Minibinder variants against a Desulfonatronum protein

The binder covers a surface made of a helix bearing aromatic and basic side chains, largely hydrophobic strands, and nearby polar loops. This surface belongs to a zinc- or iron-chelating domain-containing protein from Desulfonatronum. All structures and binding outcomes here are computed predictions, not laboratory measurements.

Target sequence: MEESCFPVSLEEQARLEPHALLLGTPGHSRTSNTDFFLHGLFRLFPGERQRIQVLFPEGETHRRLALTSDGSCIFLGTEGCILPRTDRPFYCRLYPFWYINAGLFTFSSRQCLAVNRVSSTAGLCALFKTDPSALRALYDTLRTAWGLPTDEQRYISCAKNCSS

Starting binder, 69 residues: SLRDAIRLALAANGDLHLVLINEDGERKVYLFDARTGELIRLPHSAVRGFEVFRFDSRAIFDAFFGGLR

Predicted starting complex, target first:
């Protein structure tokens, strides 16, 4: 599956539009909410199946980053992404990092040799000049942009239940 | 093809994951069934273009998914 297939929110689309205009091409495309797409989101957001199904109804479409004919993001230049960091979609800003069950992990990347050469999550944090606290904040921002409860909100609820 | 079979399986079953586990200096790729705990070793070529969840060690993988085996 294409690693750049994560959906783009309206907020993110608005930040992409000036850059797409300068390129003379649409910055996004629409594609179907297939079973492959929906089940991919279920894997990324365990426990959020019902909310995901409301956000991405079967038979409808979602926005995604536009690709060149080679399958690369249209915003990918010779020296990496041409977008300023603050204009990049949240998923792109997080990549290759992600969270499952409040735990930080990384994706394997075919297109970034540095990601594949570094064998640990801590090493990747050093390489990308980031840390778990900054990544947590960004991940919770992504969840909020999609109307999902943040991990902090979920942890507070779990702590109440686990105290009994 | 094996890749086509994997794509169909991922489309049909949301409890299947592609995982890469760094074990003893070797990066091993598996198809993981979160319901059953089953791991099926795959060649790296079979997962080209798919999103693969990468874990620094077996212990870390087990901590994320160990209660599901």
């Amino acid at each position: 599956m294409e690693e750049s297939c994560f959906p783009v929110s309206l907020e993110e689309q608005a930040r992409l539009e000036p850059h797409a205009l300068l390129l003379g091409t649409p910055g996004h495309s629409r594609t179907s909410n297939t079973d492959f797409f929906l089940h991919g989101l279920f894997r990324l957001f365990p426990g959020e199946r019902q909310r995901i199904q409301v956000l991405f109804p079967e038979g409808e479409t979602h926005r995604r980053l536009a690709l060149t004919s080679d399958g690369s993001c249209i915003f990918l230049g010779t020296e990496g992404c041409i977008l300023p960091r603050t204009d990049r979609p949240f998923y792109c800003r997080l990549y290759p990092f992600w969270y499952i069950n409040a735990g930080l992990f990384t994706f394997s990347s075919r297109q970034c040799l540095a990601v594949n050469r570094v064998s640990s999550t801590a090493g990747l944090c050093a390489l990308f000049k980031t840390d778990p606290s900054a990544l947590r904040a960004l991940y919770d921002t992504l969840r909020t942009a999609w109307g999902l409860p943040t991990d902090e909100q979920r942890y507070i609820s779990c702590a109440k239940n686990c105290s009994s | 093809s094996l890749r086509d079979a994997i794509r169909l399986a991922l489309a049909a079953n949301g409890d299947l994951h592609l995982v890469l586990i760094n074990e003893d200096g070797e990066r091993k790729v598996y198809l993981f069934d979160a319901r059953t705990g089953e791991l099926i070793r795959l060649p790296h070529s079979a997962v080209r273009g798919f999103e693969v969840f990468r874990f620094d060690s077996r212990a870390i993988f087990d901590a994320f998914f160990g209660g599901l085996r």

Each design applies its mutations to the best design so far, initially the starting binder.

Design 1. Isoleucine goes in place of Leu10, a first-helix residue that rests against target Phe36 and Arg43 and hydrogen-bonds to Arg43 through its backbone. Predicted binding is far weaker, with no reliable bound structure. Isoleucine branches close to the backbone, which may suit this helix poorly.

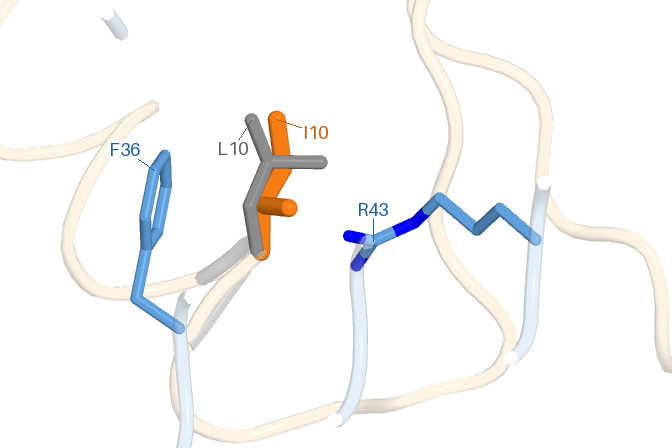
Isoleucine (orange) in place of Leu10 (gray), overlaid on the earlier pose, with target Phe36 and Arg43 (blue). Throughout, dashed lines are the polar contacts of just the one model drawn; the description keeps to bonds found in a majority of the models.

Design 2. This design has glutamate in place of Asn13, arginine in place of Val52, tryptophan in place of Arg54 and leucine in place of Asp56. The original residues hydrogen-bond to target Arg43, Ser108, Thr106 and Thr121, respectively. It scores far below the start and cannot be placed confidently. Lost side-chain hydrogen bonds at 54 and 56 may contribute, but no mutation is isolated.

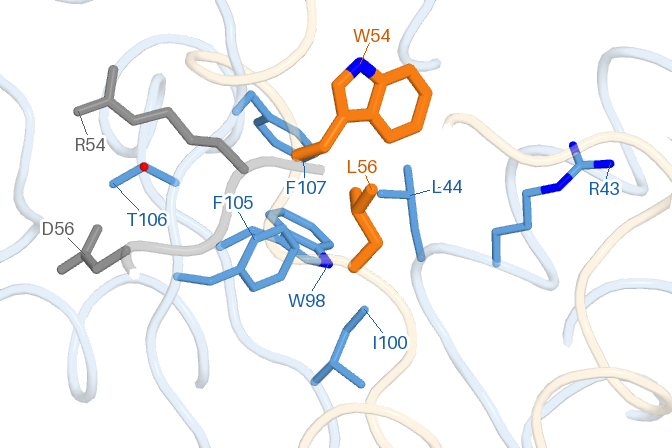
Tryptophan at 54 and leucine at 56, overlaid on the earlier pose, with target Phe105, Thr106 and Phe107.

Design 3. Tyrosine goes in place of Arg7, which leans on target Phe36 from the first helix. The result is a far poorer predicted binder than the start. Its position is uncertain, and the original contact does not explain so large a loss.

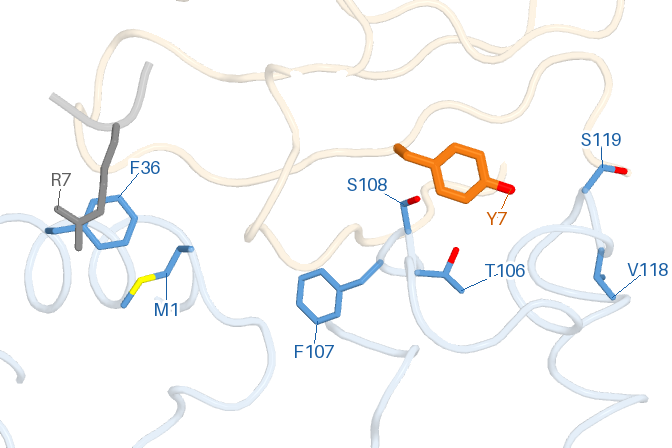
Tyrosine in place of Arg7, overlaid on the earlier pose, with target Met1 and Phe36.

Design 4. The mutations are glutamate in place of Ala12, which grazes target His39, and glutamine in place of Phe53, which sits on the fourth strand among target Arg43, Leu44, Ile100, Phe105 and Phe107. Predicted binding is much weaker than for the start, and no dependable complex emerges. A polar amide probably suits this greasy patch badly, though the glutamate may also matter.

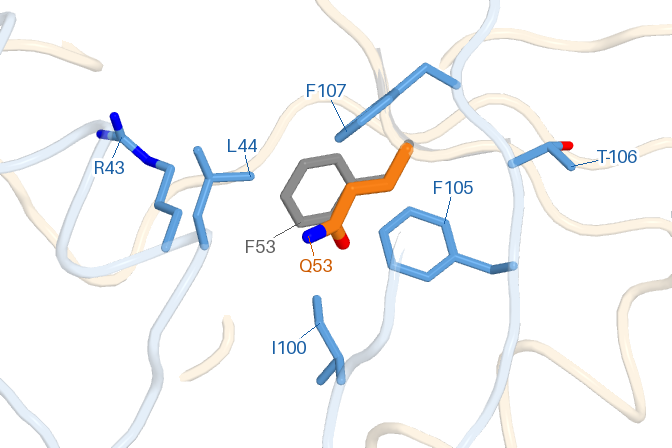
Glutamine in place of Phe53, overlaid on the earlier pose, with target Ile100, Phe105 and Phe107.

Design 5. The binder takes arginine in place of Ala11, glutamate in place of Gly14, methionine in place of Phe50 and serine in place of Val52. Ala11 and Phe50 touch target Phe36, Gly14 brushes the target helix, and Val52 pairs with target Ser108. The design scores far below the start, without a trustworthy pose. Disturbed packing around Phe36 is one possible cause.

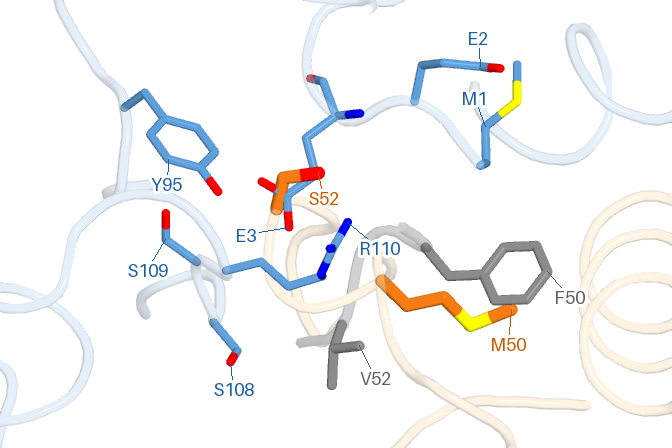
Serine at 52 and methionine at 50, overlaid on the earlier pose, with target Tyr95, Ser108 and Arg110.

Design 6. Here lysine stands in place of Gly14, tyrosine in place of both Phe50 and Arg54, and tryptophan in place of Phe53. Gly14 lies near target Arg43 and Arg49, the phenylalanines cover hydrophobic surface, and Arg54 hydrogen-bonds to the backbone of target Val115 and Val118. Predicted binding is far weaker than for the start, and the arrangement is doubtful. Crowding and charge repulsion are both plausible.

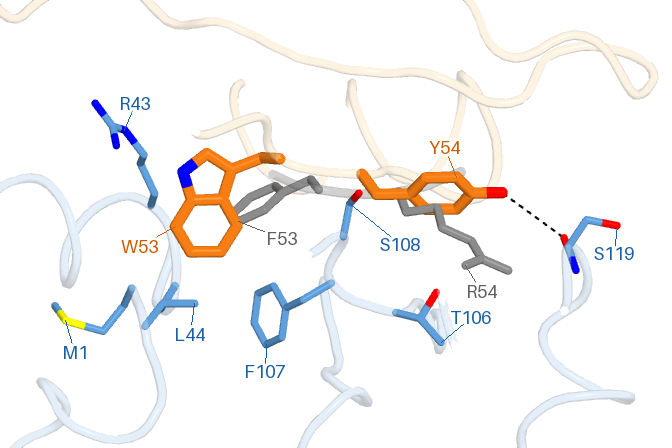
Tyrosine at 54 and tryptophan at 53, with target Arg43, Thr106, Phe107 and Ser108.

Design 7. This design puts phenylalanine in place of Ala11, leucine in place of Phe50, lysine in place of Phe53 and valine in place of Arg54. The first two originally meet target Phe36, and the others lie along the target strand around Thr106. It is a much poorer predicted binder than the start, with no settled placement. Burying lysine at 53 may be costly, but its share cannot be separated.

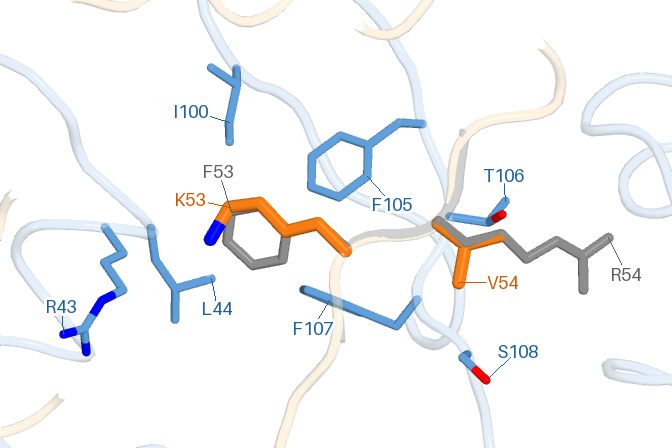
Valine at 54 and lysine at 53, overlaid on the earlier pose, with target Ile100, Phe105 and Thr106.

Design 8. Glutamine goes in place of Phe50, a loop residue lying against target Phe36. The design scores far below the start. Its contacts are unreliable, but the result suggests that an amide cannot replace the ring's hydrophobic packing.

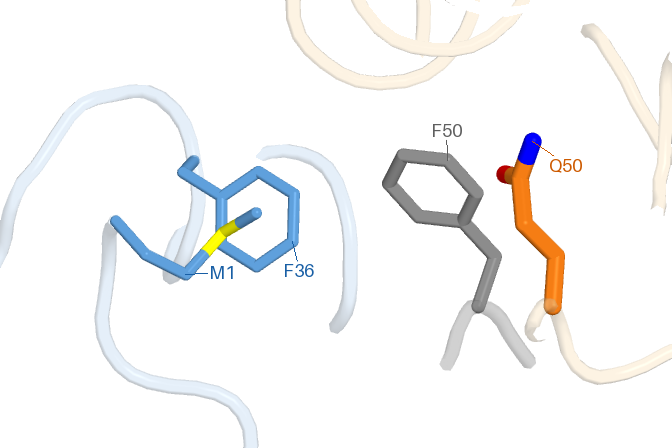
Glutamine in place of Phe50, with target Met1 and Phe36.

Design 9. The mutations are tyrosine in place of Gly14, which skims target His39, Arg43 and Arg49, and threonine in place of Asn22, which just reaches target Ser119. Predicted binding is much weaker than for the start, and the complex is uncertain. Such light contacts explain little, though tyrosine might distort the binder's loop.

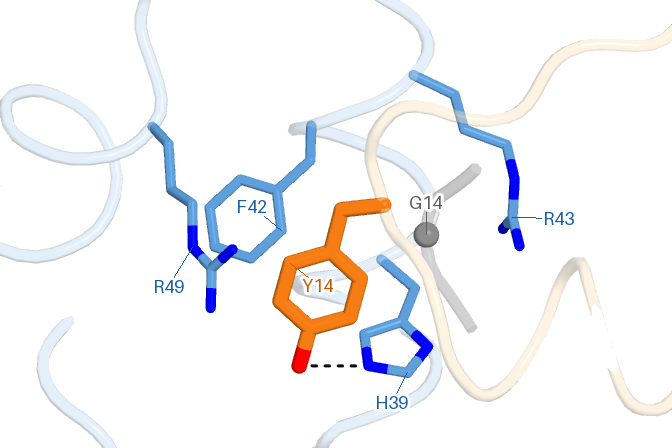
Tyrosine in place of Gly14, with target His39, Phe42, Arg43 and Arg49.

Design 10. The binder has aspartate in place of Asn13, asparagine in place of His17, glutamate in place of Arg54 and leucine in place of Phe64. Asn13 and His17 meet target Arg43, Arg54 bonds to target backbone, and Phe64 covers target Ile100, Gly103 and Phe105. It scores far below the start and finds no convincing pose. One possible factor is that glutamate cannot donate arginine's side-chain hydrogen bonds.

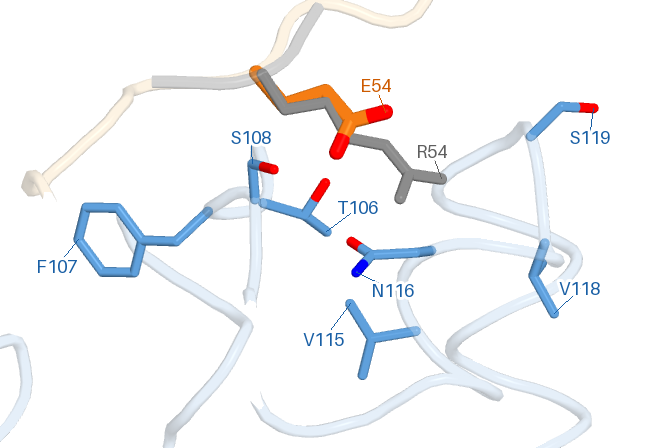
Glutamate in place of Arg54, overlaid on the earlier pose, with target Thr106, Val115 and Val118.

Design 11. Threonine goes in place of Leu10, the neighbor of target Phe36 and Arg43. This is a far poorer predicted binder, with unresolved placement, and the start remains the best design so far. Threonine branches as isoleucine does, supporting the idea that shape matters here.

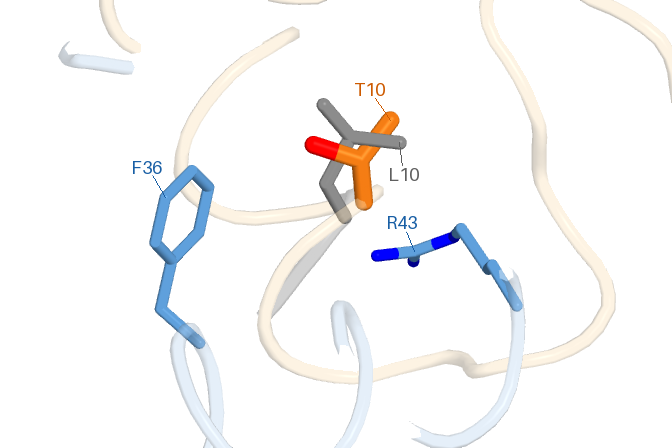
Threonine in place of Leu10, overlaid on the earlier pose, with target Phe36 and Arg43.

Design 12. This design has arginine in place of Leu8, proline in place of Gly14, alanine in place of Leu39 and methionine in place of Phe53. Leu8 and Leu39 make no consistent target contact, Gly14 makes only glancing ones, and Phe53 occupies the hydrophobic patch. Predicted binding is stronger, and all four mutations carry forward. Pro14 nestles against target His39, Phe42 and Arg49, while Met53 retains target Ile100, Phe105 and Phe107. Val52 and Arg54 add hydrogen bonds to target Ser108 and Thr106, although Arg27 loses its bond to target Asn116 and Phe50 leaves target Phe36. Proline may stiffen the loop and methionine may ease strand pairing, but neither is tested alone here.

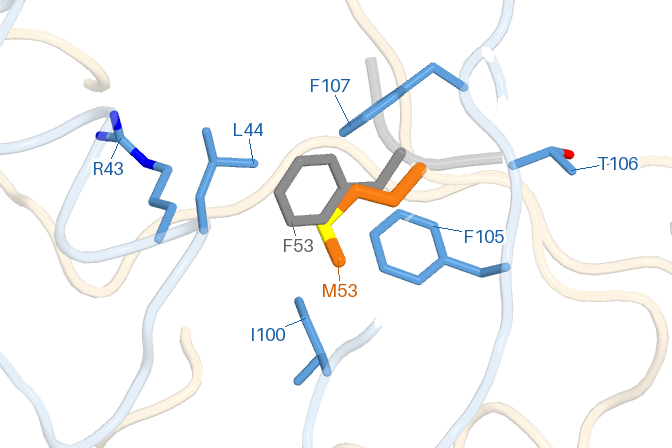
Methionine in place of Phe53, with target Ile100, Phe105 and Phe107.

Design 13. Glutamine goes in place of Pro14, which contacts target His39, Phe42 and Arg49. The variant scores below design 12, so proline stays. Gln14 still touches His39 and Phe42 and hydrogen-bonds to Arg49, but binder Asp15 loses its salt bridge to that arginine. Proline probably holds the loop in a more suitable shape.

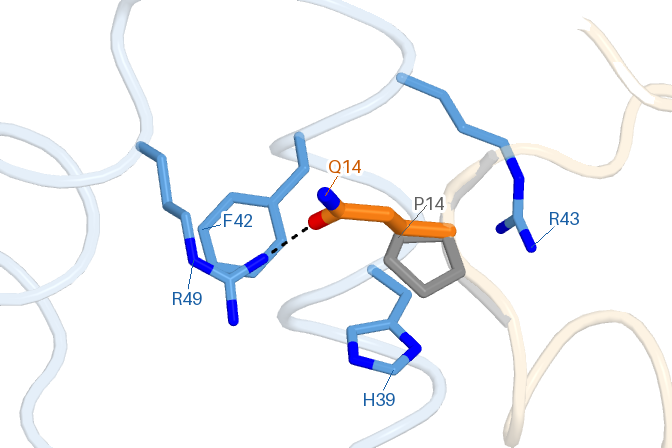
Glutamine in place of Pro14, with target His39, Phe42, Arg43 and Arg49.

Design 14. Proline goes in place of Asp15, the loop's salt-bridge partner for target Arg49. Predicted binding is far weaker than for design 12, with no reliable complex. Losing the charge, constraining the backbone with consecutive prolines, or both could be responsible.

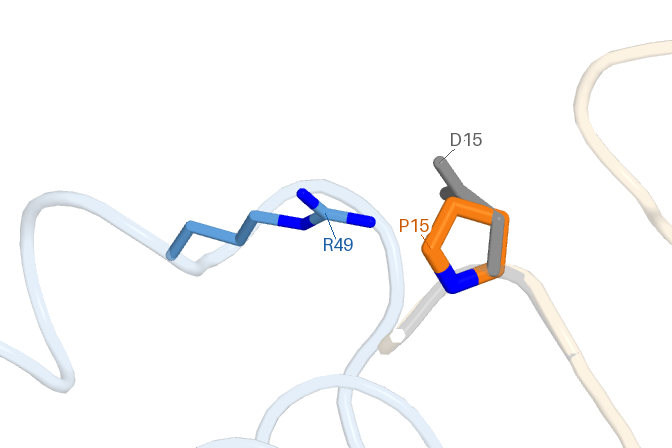
Proline in place of Asp15, overlaid on the earlier pose, with target Arg49.

Design 15. Phenylalanine goes in place of both Leu10 and Ala11, which touch target Arg43 and Phe36, respectively. This is a better predicted binder than design 12 and becomes the best design so far. Both positions keep those partners and their backbone bonds to target Arg43 and His39. Arg54 gains a bond to the backbone of target Phe107, and Phe65 reaches target Ile100. The rings may cover the target helix more fully without branching near the backbone, though their separate effects are unknown.

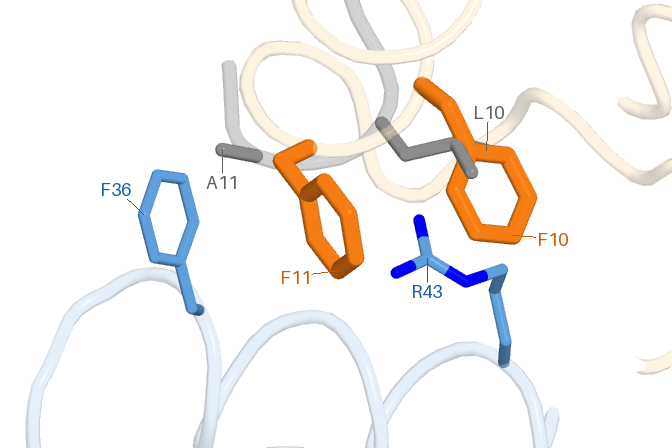
Phenylalanine in place of Leu10 and Ala11, with target Phe36 and Arg43.

Design 16. The mutations are glutamine in place of Phe50, whose backbone now bonds to target Ser108, and serine in place of Asp56, which touches target Ser120 and hydrogen-bonds to target Thr121. The variant scores far below design 15 and has no dependable pose. Design 8 suggests glutamine alone could account for this, perhaps because the ring also supports the binder's loop. Serine's effect remains unclear.

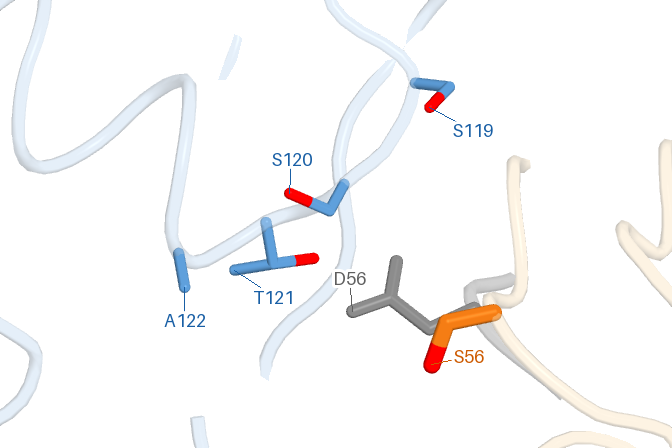
Serine in place of Asp56, overlaid on the earlier pose, with target Ser120 and Thr121.

Design 17. Alanine goes in place of Phe64, a second-helix residue lying across target Ile100, Gly103, Leu104 and Phe105. Predicted binding is far stronger than for design 15, and the mutation is kept. Ala64 retains the Ile100 contact and a backbone bond to target Asn101. Binder Ile60 and Ala63 now reach target Gly103 and Ala102, and Glu51 bonds to the backbone of target Met1, while some contacts disappear, including Asn22's bond to target Ser119. The smaller side chain probably lets the helix settle closer.

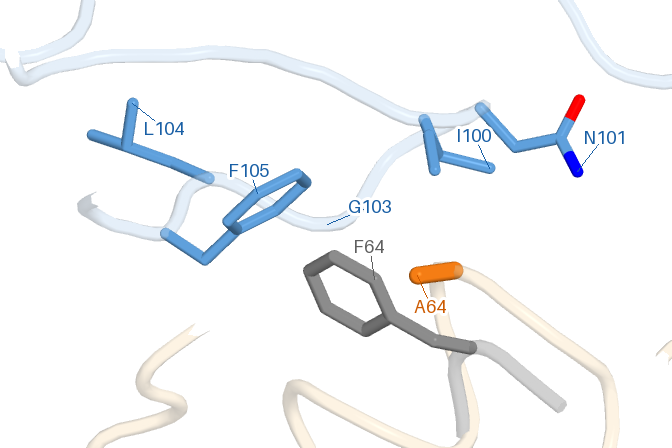
Alanine in place of Phe64, with target Ile100, Asn101, Gly103 and Phe105.

Design 17 is the best overall, scoring far above the start with a confidently predicted interface. It carries Arg8, Phe10, Phe11, Pro14, Ala39, Met53 and Ala64.

Final sequence: SLRDAIRRAFFANPDLHLVLINEDGERKVYLFDARTGEAIRLPHSAVRGFEVMRFDSRAIFDAAFGGLR

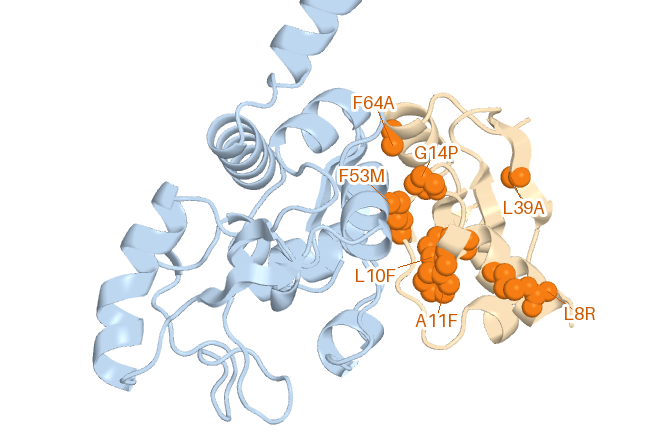
The final complex, with the target pale blue, the binder pale orange and side chains that differ from the start as orange spheres.

Against the target helix, the predictions favor phenylalanines at binder positions 10 and 11, tested as a pair, and proline at 14, with backbone hydrogen bonds holding target Arg43. Along the target strands, they favor keeping Phe50, a hydrophobic residue such as methionine at 53, and backbone pairing through Val52 and Arg54, whose side chain adds hydrogen bonds. Asp15 and Asp56 are retained, though the value of their charges is not isolated. At 64, small alanine is clearly preferred to phenylalanine. The predictions argue against isoleucine or threonine at 10, tyrosine at 7, proline at 15 and glutamine at 14 or 50, and, less certainly, against polar or charged side chains at 53.